Q: The target is a DUF2203 domain-containing protein from Vampirovibrio, and the binder is a nanobody, numbered sequentially along its chain.

Target sequence: MTAYEFNKFFALEEAVEELPWVVGQLKQAHAEMRELRDAAILSKRLVLARQNSGRKTTDAEVVALQERFEAFEEAVAAWVDKFGQQGIILRDVDAGLIDFPYRAESTGEVYLLCWRLNEDGIFYFHGVNEGFAGRHPITLLPD

Starting nanobody: DVQLVESGGGLVQPGGSLRLSCAASESFLALYAMAWYRQGPGEQRELVAVIDLGNNTNYADSVKGRFTISRDNAKNMVYLLMSNLRPEDTAVYYCNRLDLDPWGQGTQVTVSS

Modelled complex:
């Protein structure tokens, strides 16, 4: 079984046209994740403070903490799904690391157009089995 | 900042198995694609396996069918189950956020008769 099945392949210029949308989605994801993370940390602090005062943590407090971590996981899944519906691969929410599938017409080989938040365009690509540091200049992208 | 600690390496005979672990401290692993890399003697570090945010996996051709990457986000752990090990699998193994700084110390795997 192949490791990946891609629902869309992008031309380079097509992927570049998606960047404003990607940036907008990442900003929303960052804001939502920050709020959920802060809420989970606060809930944990409140539980610890009650335990340190000698008071017993209630079942409701345990459930509330679990629900906050579950909400965090659900939000991540929703963002992955939203990018995936556009054929875009979300690799790292905090770093804003994004891959766009690309297929070279000359060979049929699949590459990933690589973009990281705050890069001014798509200047790198890598093979399916390569990581961020193994990126190649886009000028070497097979046609 | 994420800190990564690899463990589970050791000396094993050809055909043997090992399970590598990667503990990620102070993180929410659900936010990251995670990967295992390895670096053999005199070689460049190479990508071995990836698990993405949707838990889809990808493997280098040299390890397909023999290695399995997995993770437990609740425990902040990433794993590499290695089976049917060969001498060429000898390397220091690292886990990482898809080739981003920082890196851990790695764990040595040695496959020798």
């Amino acid at each position: 079984m192949t490791a990946y099945e891609f629902n869309k392949f992008f031309a380079l210029e097509e992927a570049v046209e998606e960047l404003p949308w990607v940036v907008g989605q990442l900003k929303q994801a960052h804001a939502e994740m920050r709020e959920l993370r802060d809420a989970a940390i606060l809930s944990k602090r409140l539980v610890l403070a009650r335990q340190n005062s000698g008071r017993k943590t209630t079942d409701a407090e345990v459930v509330a903490l679990q629900e906050r971590f579950e909400a965090f996981e659900e939000a991540v899944a929703a963002w992955v799904d939203k990018f995936g519906q556009q054929g875009i691969i979300l690799r790292d929410v905090d770093a804003g690391l994004i891959d766009f599938p690309y297929r070279a017409e000359s060979t049929g080989e699949v590459y990933l157009l690589c973009w990281r938040l705050n890069e001014d365009g798509i200047f790198y690509f890598h093979g399916v089995n390569e990581g961020f540091a193994g990126r190649h200049p886009i000028t070497l992208l097979p046609d | 900042d994420v800190q990564l600690v690899e463990s589970g390496g050791g000396l094993v005979q050809p055909g043997g198995s090992l399970r590598l672990s990667c503990a990620a401290s102070e993180s929410f692993l659900a936010l990251y694609a995670m990967a295992w890399y390895r670096q053999g003697p005199g070689e460049q570090r190479e990508l071995v396996a990836v698990i993405d945010l949707g838990n889809n996996t990808n493997y280098a051709d040299s390890v397909k069918g023999r290695f399995t990457i997995s993770r437990d986000n609740a425990k902040n752990m990433v794993y590499l189950l290695m089976s049917n090990l060969r001498p060429e699998d000898t390397a220091v193994y690292y886990c990482n956020r898809l080739d981003l700084d920082p890196w851990g110390q790695g764990t040595q795997v040695t496959v020798s008769s």

A: All structures and binding effects discussed here are predicted by computation, and none is measured.

Q: What does N58D do in the nanobody's CDR2?

A: Predicted affinity falls. Asn58 hydrogen-bonds to the target's Asn129, whereas the aspartate lies against the target's Met1 and Ala3 and bonds to the backbone of Thr2 and Ala3. These new contacts apparently do not make up for the lost bond and the added charge.

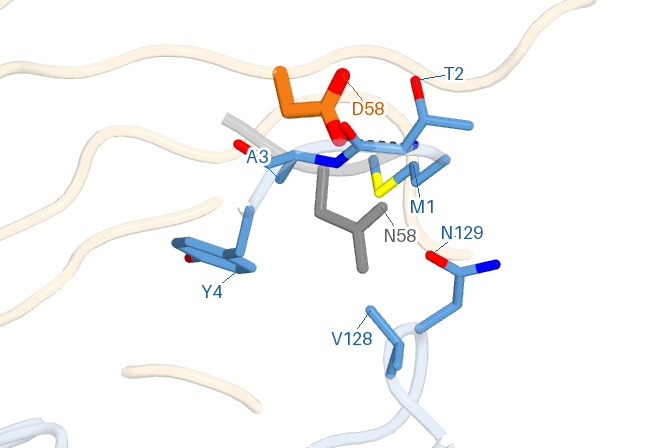
N58D is shown near the target's Met1 to Tyr4 and Asn129, with the old side chain gray, the new one orange and target residues blue. The close-ups each come from a single predicted structure, whose polar contacts are dashed; the discussion ignores those that don't recur across predictions.

Q: What about Y32T, in CDR1?

A: It is predicted to destabilize the complex greatly. Tyr32 rests against the target's Asp92 and Asp94 and hydrogen-bonds to Asp94, but the shorter threonine touches and bonds only to Asp92. The nanobody's Asp99 also loses contact with the target's Gly131 and Gly134, and gains elsewhere, including a salt bridge from its Glu26 to the target's Arg45, do not compensate.

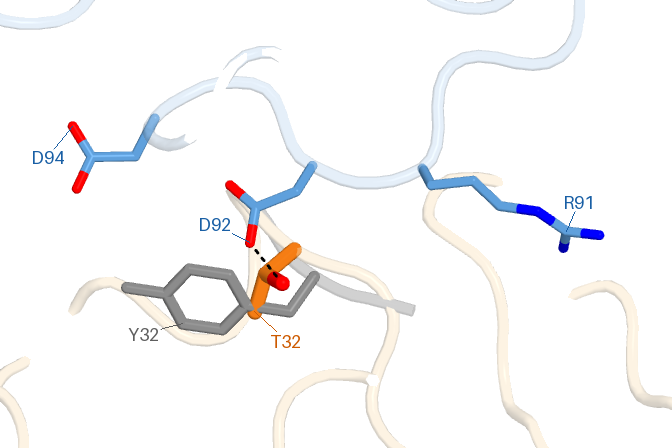
Y32T is shown with the target's Arg91, Asp92 and Asp94.

Q: And Y32L at the same position?

A: Predicted affinity falls sharply, and the mutant has no reliable bound structure. Leucine offers the two target aspartates neither an aromatic ring nor a hydrogen-bonding group, so it is probably a poor match for this polar patch.

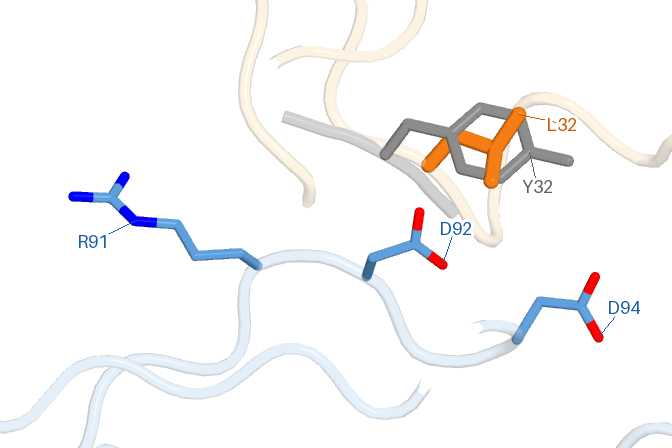
Y32L is shown beside the target's Arg91, Asp92 and Asp94.

Q: How does N58Y fare?

A: Predicted affinity is essentially unchanged. The hydrogen bond to the target's Asn129 disappears, and the new ring settles against the target's Tyr4. That bond therefore seems replaceable, with aromatic contact a fairer exchange than what aspartate offers.

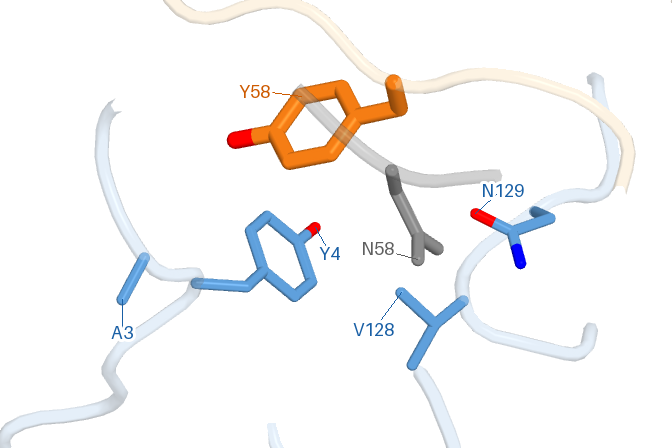
N58Y is shown among the target's Ala3, Tyr4, Val128 and Asn129.

Q: What happens with R97G, in CDR3?

A: The complex is predicted to be strongly destabilized, with no dependable placement of the nanobody. Arg97 forms a salt bridge with the target's Asp92, which glycine cannot do. Losing that charge pair is a likely cause, though glycine may also loosen the base of the loop.

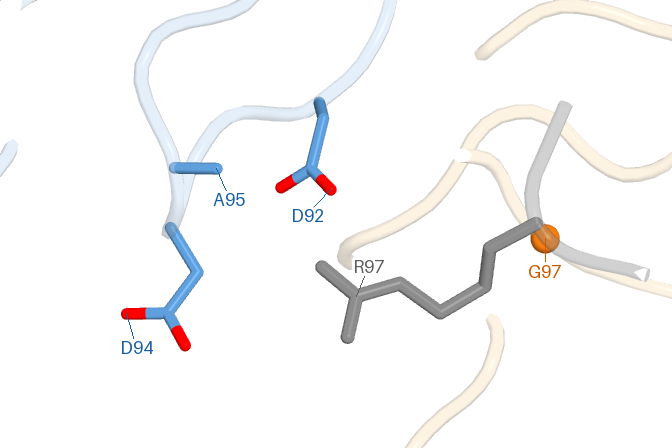
R97G is shown with the target's Asp92, Asp94 and Ala95.

Q: What does A30Q do in CDR1?

A: It leaves predicted affinity about where it is. Ala30 only grazes the target's helical Glu73 and Val76, while glutamine makes fuller contact with Phe72 and Glu73. However, the nanobody's Phe28 loses the target's Phe69, and its Tyr32 loses the bond to Asp94, so gains and losses may cancel. The starting design remains the parent sequence.

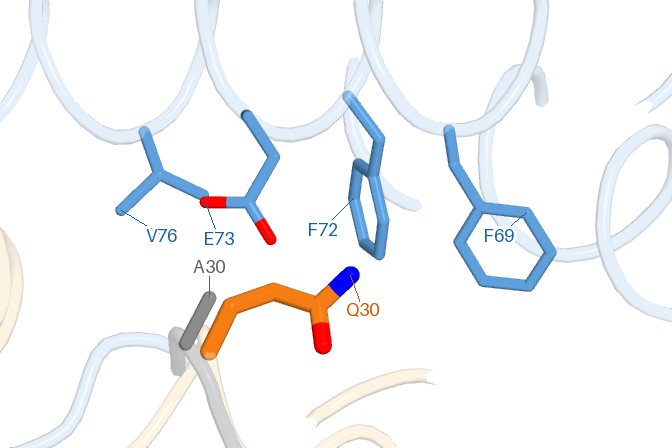
A30Q is shown near the target's Phe69, Phe72, Glu73 and Val76.

Q: And D101G, in CDR3?

A: Predicted affinity rises, and this mutant becomes the parent sequence. Neither residue at 101 touches the target consistently, so the effect looks indirect. The neighboring Leu100 gains contact with the target's Asp92, while the nanobody's Asp99 loses hydrogen bonds to the backbone of Ala133 and Gly134. Glycine may let the loop settle differently, or removing a negative charge may help near an acidic surface.

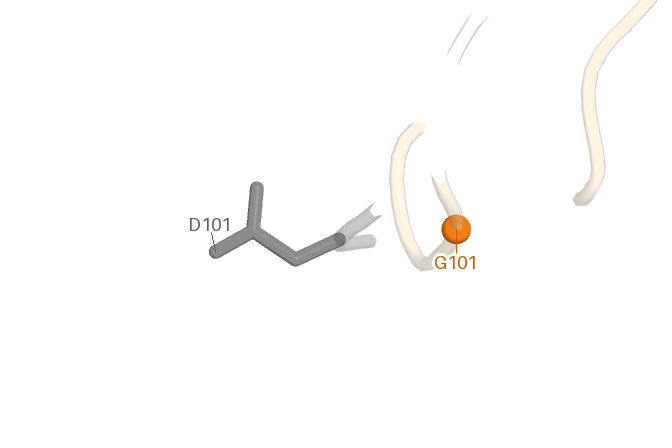
D101G is shown with no target residue close enough to be drawn.

Q: How does Y32K compare with that parent sequence?

A: It is predicted to destabilize the complex. Lysine keeps contact with the target's Asp92 and replaces tyrosine's hydrogen bond to Asp94 with a salt bridge. But the nanobody's Arg97 loses its own bridge to Asp92, perhaps because the two positive side chains compete. Tyrosine seems to suit this site by reaching both aspartates without adding charge.

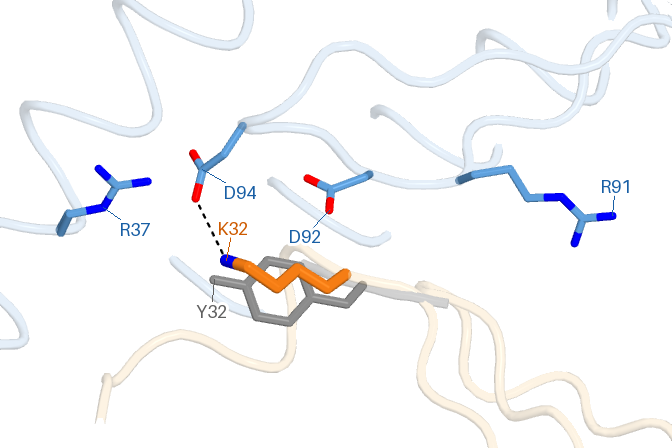
Y32K is shown with the target's Arg37, Arg91, Asp92 and Asp94.

Q: What about L31K, next door?

A: Predicted affinity holds roughly steady, so the edit is not kept. Like leucine, lysine lies against the target's Met33, Phe72 and Val93, presumably using its hydrocarbon stem, and the backbone hydrogen bond to Val93 survives. It adds a salt bridge to Asp94 but brings its charge close to the target's Arg37, and the nanobody's Phe28 loses contact with Arg37 and Ile41. These effects appear to balance.

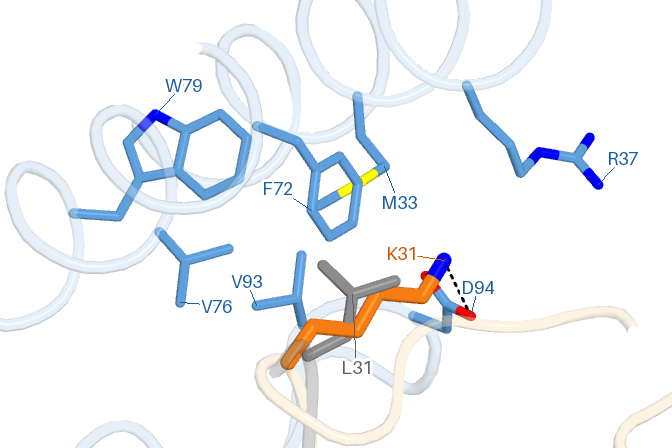
L31K is shown among the target's Met33, Arg37, Phe72, Val93 and Asp94.

Q: What comes of combining F28V in CDR1 with L53I and N55G in CDR2?

A: Together they are predicted to stabilize the complex, and all three enter the parent sequence. Phe28 touches the target's Arg37, Ala40, Ile41, Phe69 and Phe72, of which valine keeps only Phe72. Ile53 meets the target's Val80, Leu90 and Arg91 just as leucine does, and position 55 has no lasting contact either way. The contacts do not explain the gain, and no single edit can take the credit.

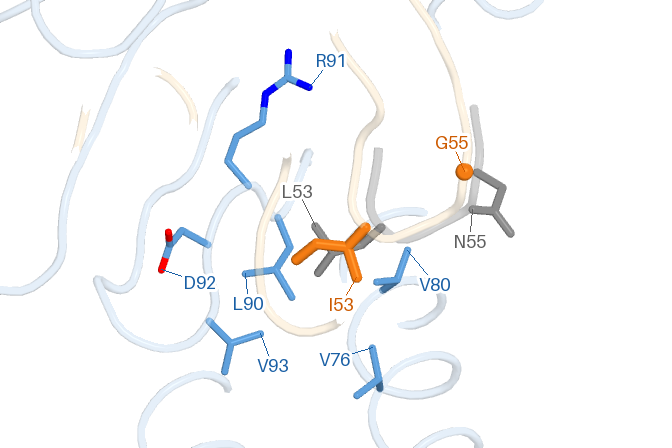
L53I and N55G are shown near the target's Val80, Leu90 and Arg91.

Q: Next, A33D, Y59T and D99L, one in each CDR?

A: Predicted affinity falls steeply, and no trustworthy complex emerges. In the parent sequence, Ala33 sits against the target's Arg91, and their backbones are hydrogen-bonded. Tyr59 just brushes the target's Asn129, while Asp99 touches Gly131 and Ala133 and bonds to the latter's backbone. Aspartate might crowd position 33, and leucine cannot make Asp99's side-chain bond, but the effects cannot be separated.

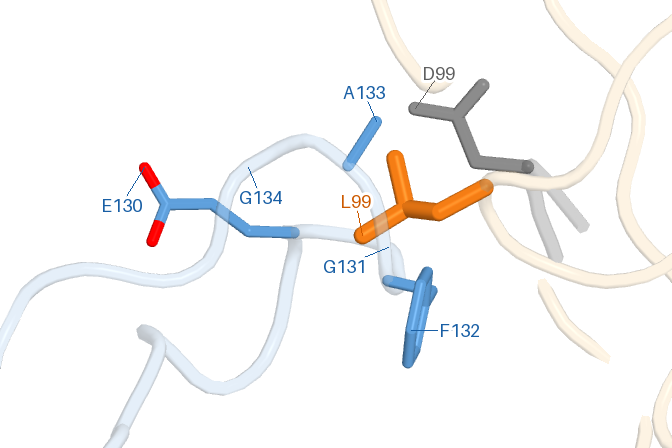
D99L is laid onto the parent sequence's pose beside the target's loop from Glu130 to Gly134.

Q: And A33F, Y59R and R97Y together?

A: This mutant is predicted to destabilize the complex severely, leaving the binding geometry uncertain. It puts a large ring where Ala33 meets the target's Arg91, adds a charge at the lightly engaged position 59, and removes Arg97's salt bridge to the target's Asp92. The result fits that of R97G, although any of the edits could contribute.

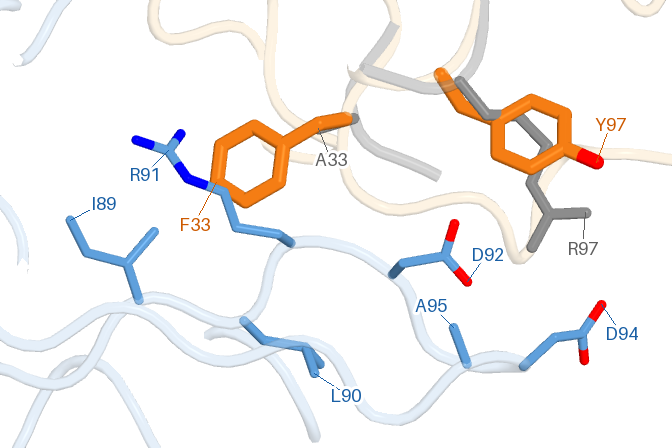
A33F and R97Y are laid onto the parent sequence's pose near the target's Leu90, Arg91, Asp92 and Asp94.

Q: What does V28P do in CDR1?

A: Predicted affinity rises, making this the parent sequence. Valine touches only the target's Phe72, while proline also reaches Arg37, Ala40 and Ile41, and the nanobody's framework Ala74 gains contact with the target's Phe69. The compact ring may fit snugly against these helices while holding CDR1 in a suitable shape.

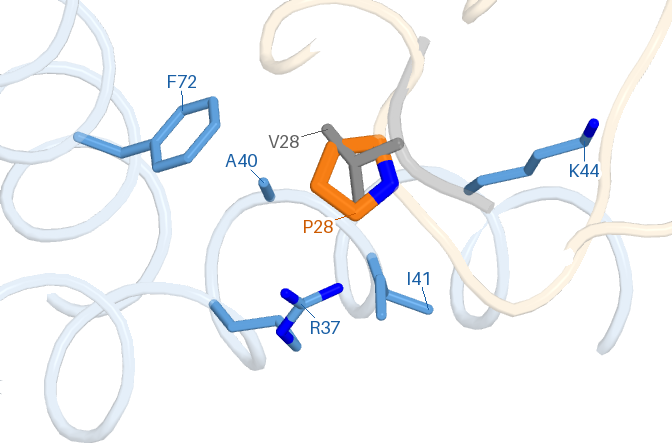
V28P is shown with the target's Arg37, Ala40, Ile41, Lys44 and Phe72.

Q: How about Y59F, in CDR2?

A: There is no appreciable change in predicted affinity, and tyrosine stays. In this parent sequence Tyr59 leans on the target's Met1, whereas phenylalanine only skims Met1 and Asn129. The hydroxyl and this peripheral contact seem to matter little.

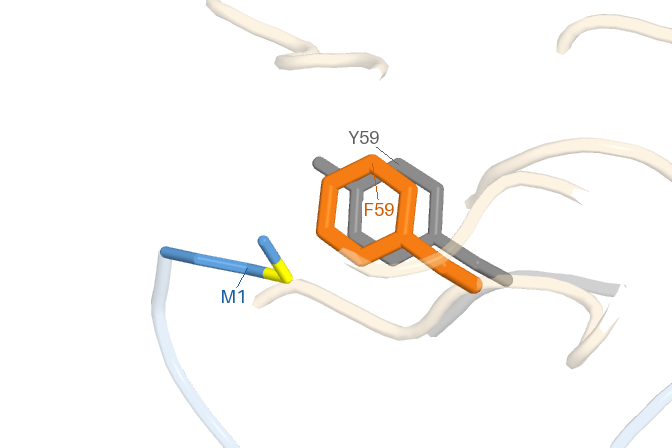
Y59F is shown beside the target's Met1.

Q: What happens when Y32K, A33Y and N58I are combined?

A: Predicted affinity falls a long way, with no credible docked structure. The edits remove Tyr32's hydrogen bond to the target's Asp94, add bulk where Ala33 meets Arg91, and replace Asn58, which here touches Tyr4 and bonds to Asn129. Y32K is unfavorable alone in an earlier parent sequence, but each edit's share here is unknown.

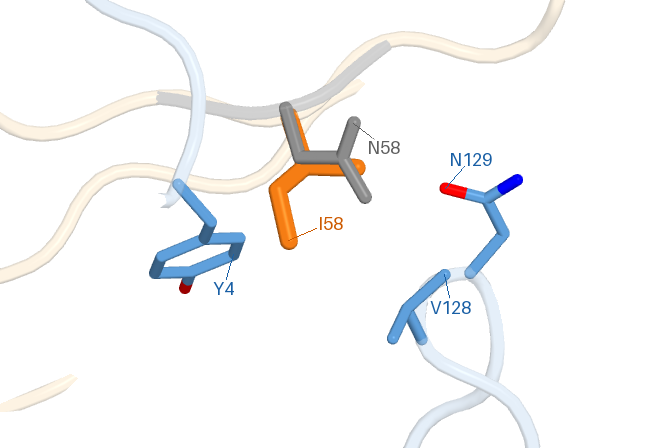
N58I is laid onto the parent sequence's pose near the target's Tyr4, Val128 and Asn129.

Q: And P28V with I53F and G54I?

A: A large destabilization of the complex is predicted, and the nanobody cannot be placed with confidence. P28V reverses a favorable edit. In CDR2, Ile53 nestles against the target's Val80, Leu90 and Arg91, and Gly54 lies at the edge of Val80. Enlarging both may overfill that space or distort the turn, though neither edit is tested alone.

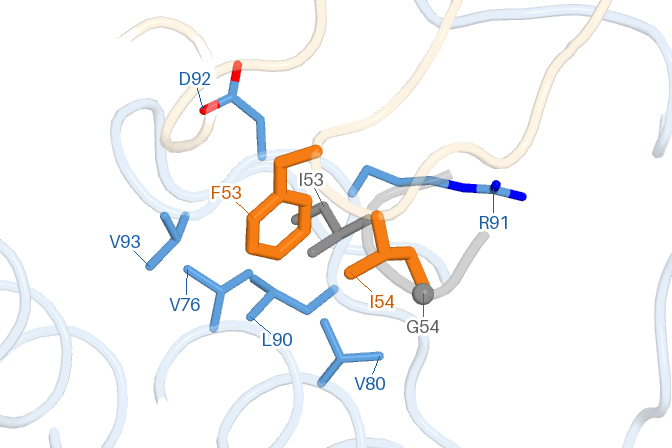
I53F and G54I are shown near the target's Val76, Val80, Leu90 and Arg91.

Q: Which design comes out best overall?

A: It is the V28P mutant, which carries F28P, L53I, N55G and D101G relative to the start. Its predicted affinity is far higher than the starting design's, and its interface is modelled with confidence.

Final nanobody: DVQLVESGGGLVQPGGSLRLSCAASESPLALYAMAWYRQGPGEQRELVAVIDIGGNTNYADSVKGRFTISRDNAKNMVYLLMSNLRPEDTAVYYCNRLDLGPWGQGTQVTVSS

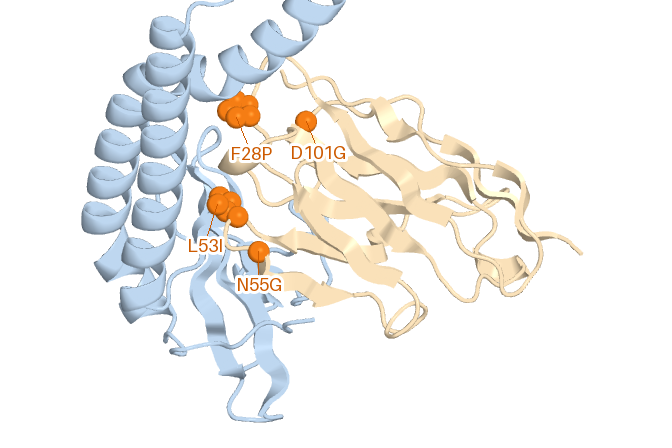
The whole final complex is shown with the target pale blue, the binder pale orange and the side chains that differ from the start as orange spheres.

Q: What does this target want from a binder?

A: The predictions favor an interface centered on the target's Arg91 to Asp94. The nanobody's residues 31 and 33 make backbone hydrogen bonds to this stretch, Tyr32 reaches both aspartates, and Arg97 pairs with Asp92. Keeping that tyrosine and arginine is favored, while threonine, leucine or lysine at 32 and glycine at 97 lower predicted affinity. A small alanine looks safest at 33, although larger residues appear there only alongside other edits.

Around this center, the predictions favor proline over valine at 28 against the target's helices, a side chain with a nonpolar stem at 31 against Met33, Phe72 and Val93, and an aliphatic residue at 53 against Val80 and Leu90. Glycine is preferred to aspartate at 101, and it accompanies a gain at 55. Position 58 accepts asparagine or tyrosine but disfavors aspartate, and added bulk at 53 and 54 is suspect. Extra salt bridges bring no predicted gain at 31 or 32, where they come at the expense of existing contacts.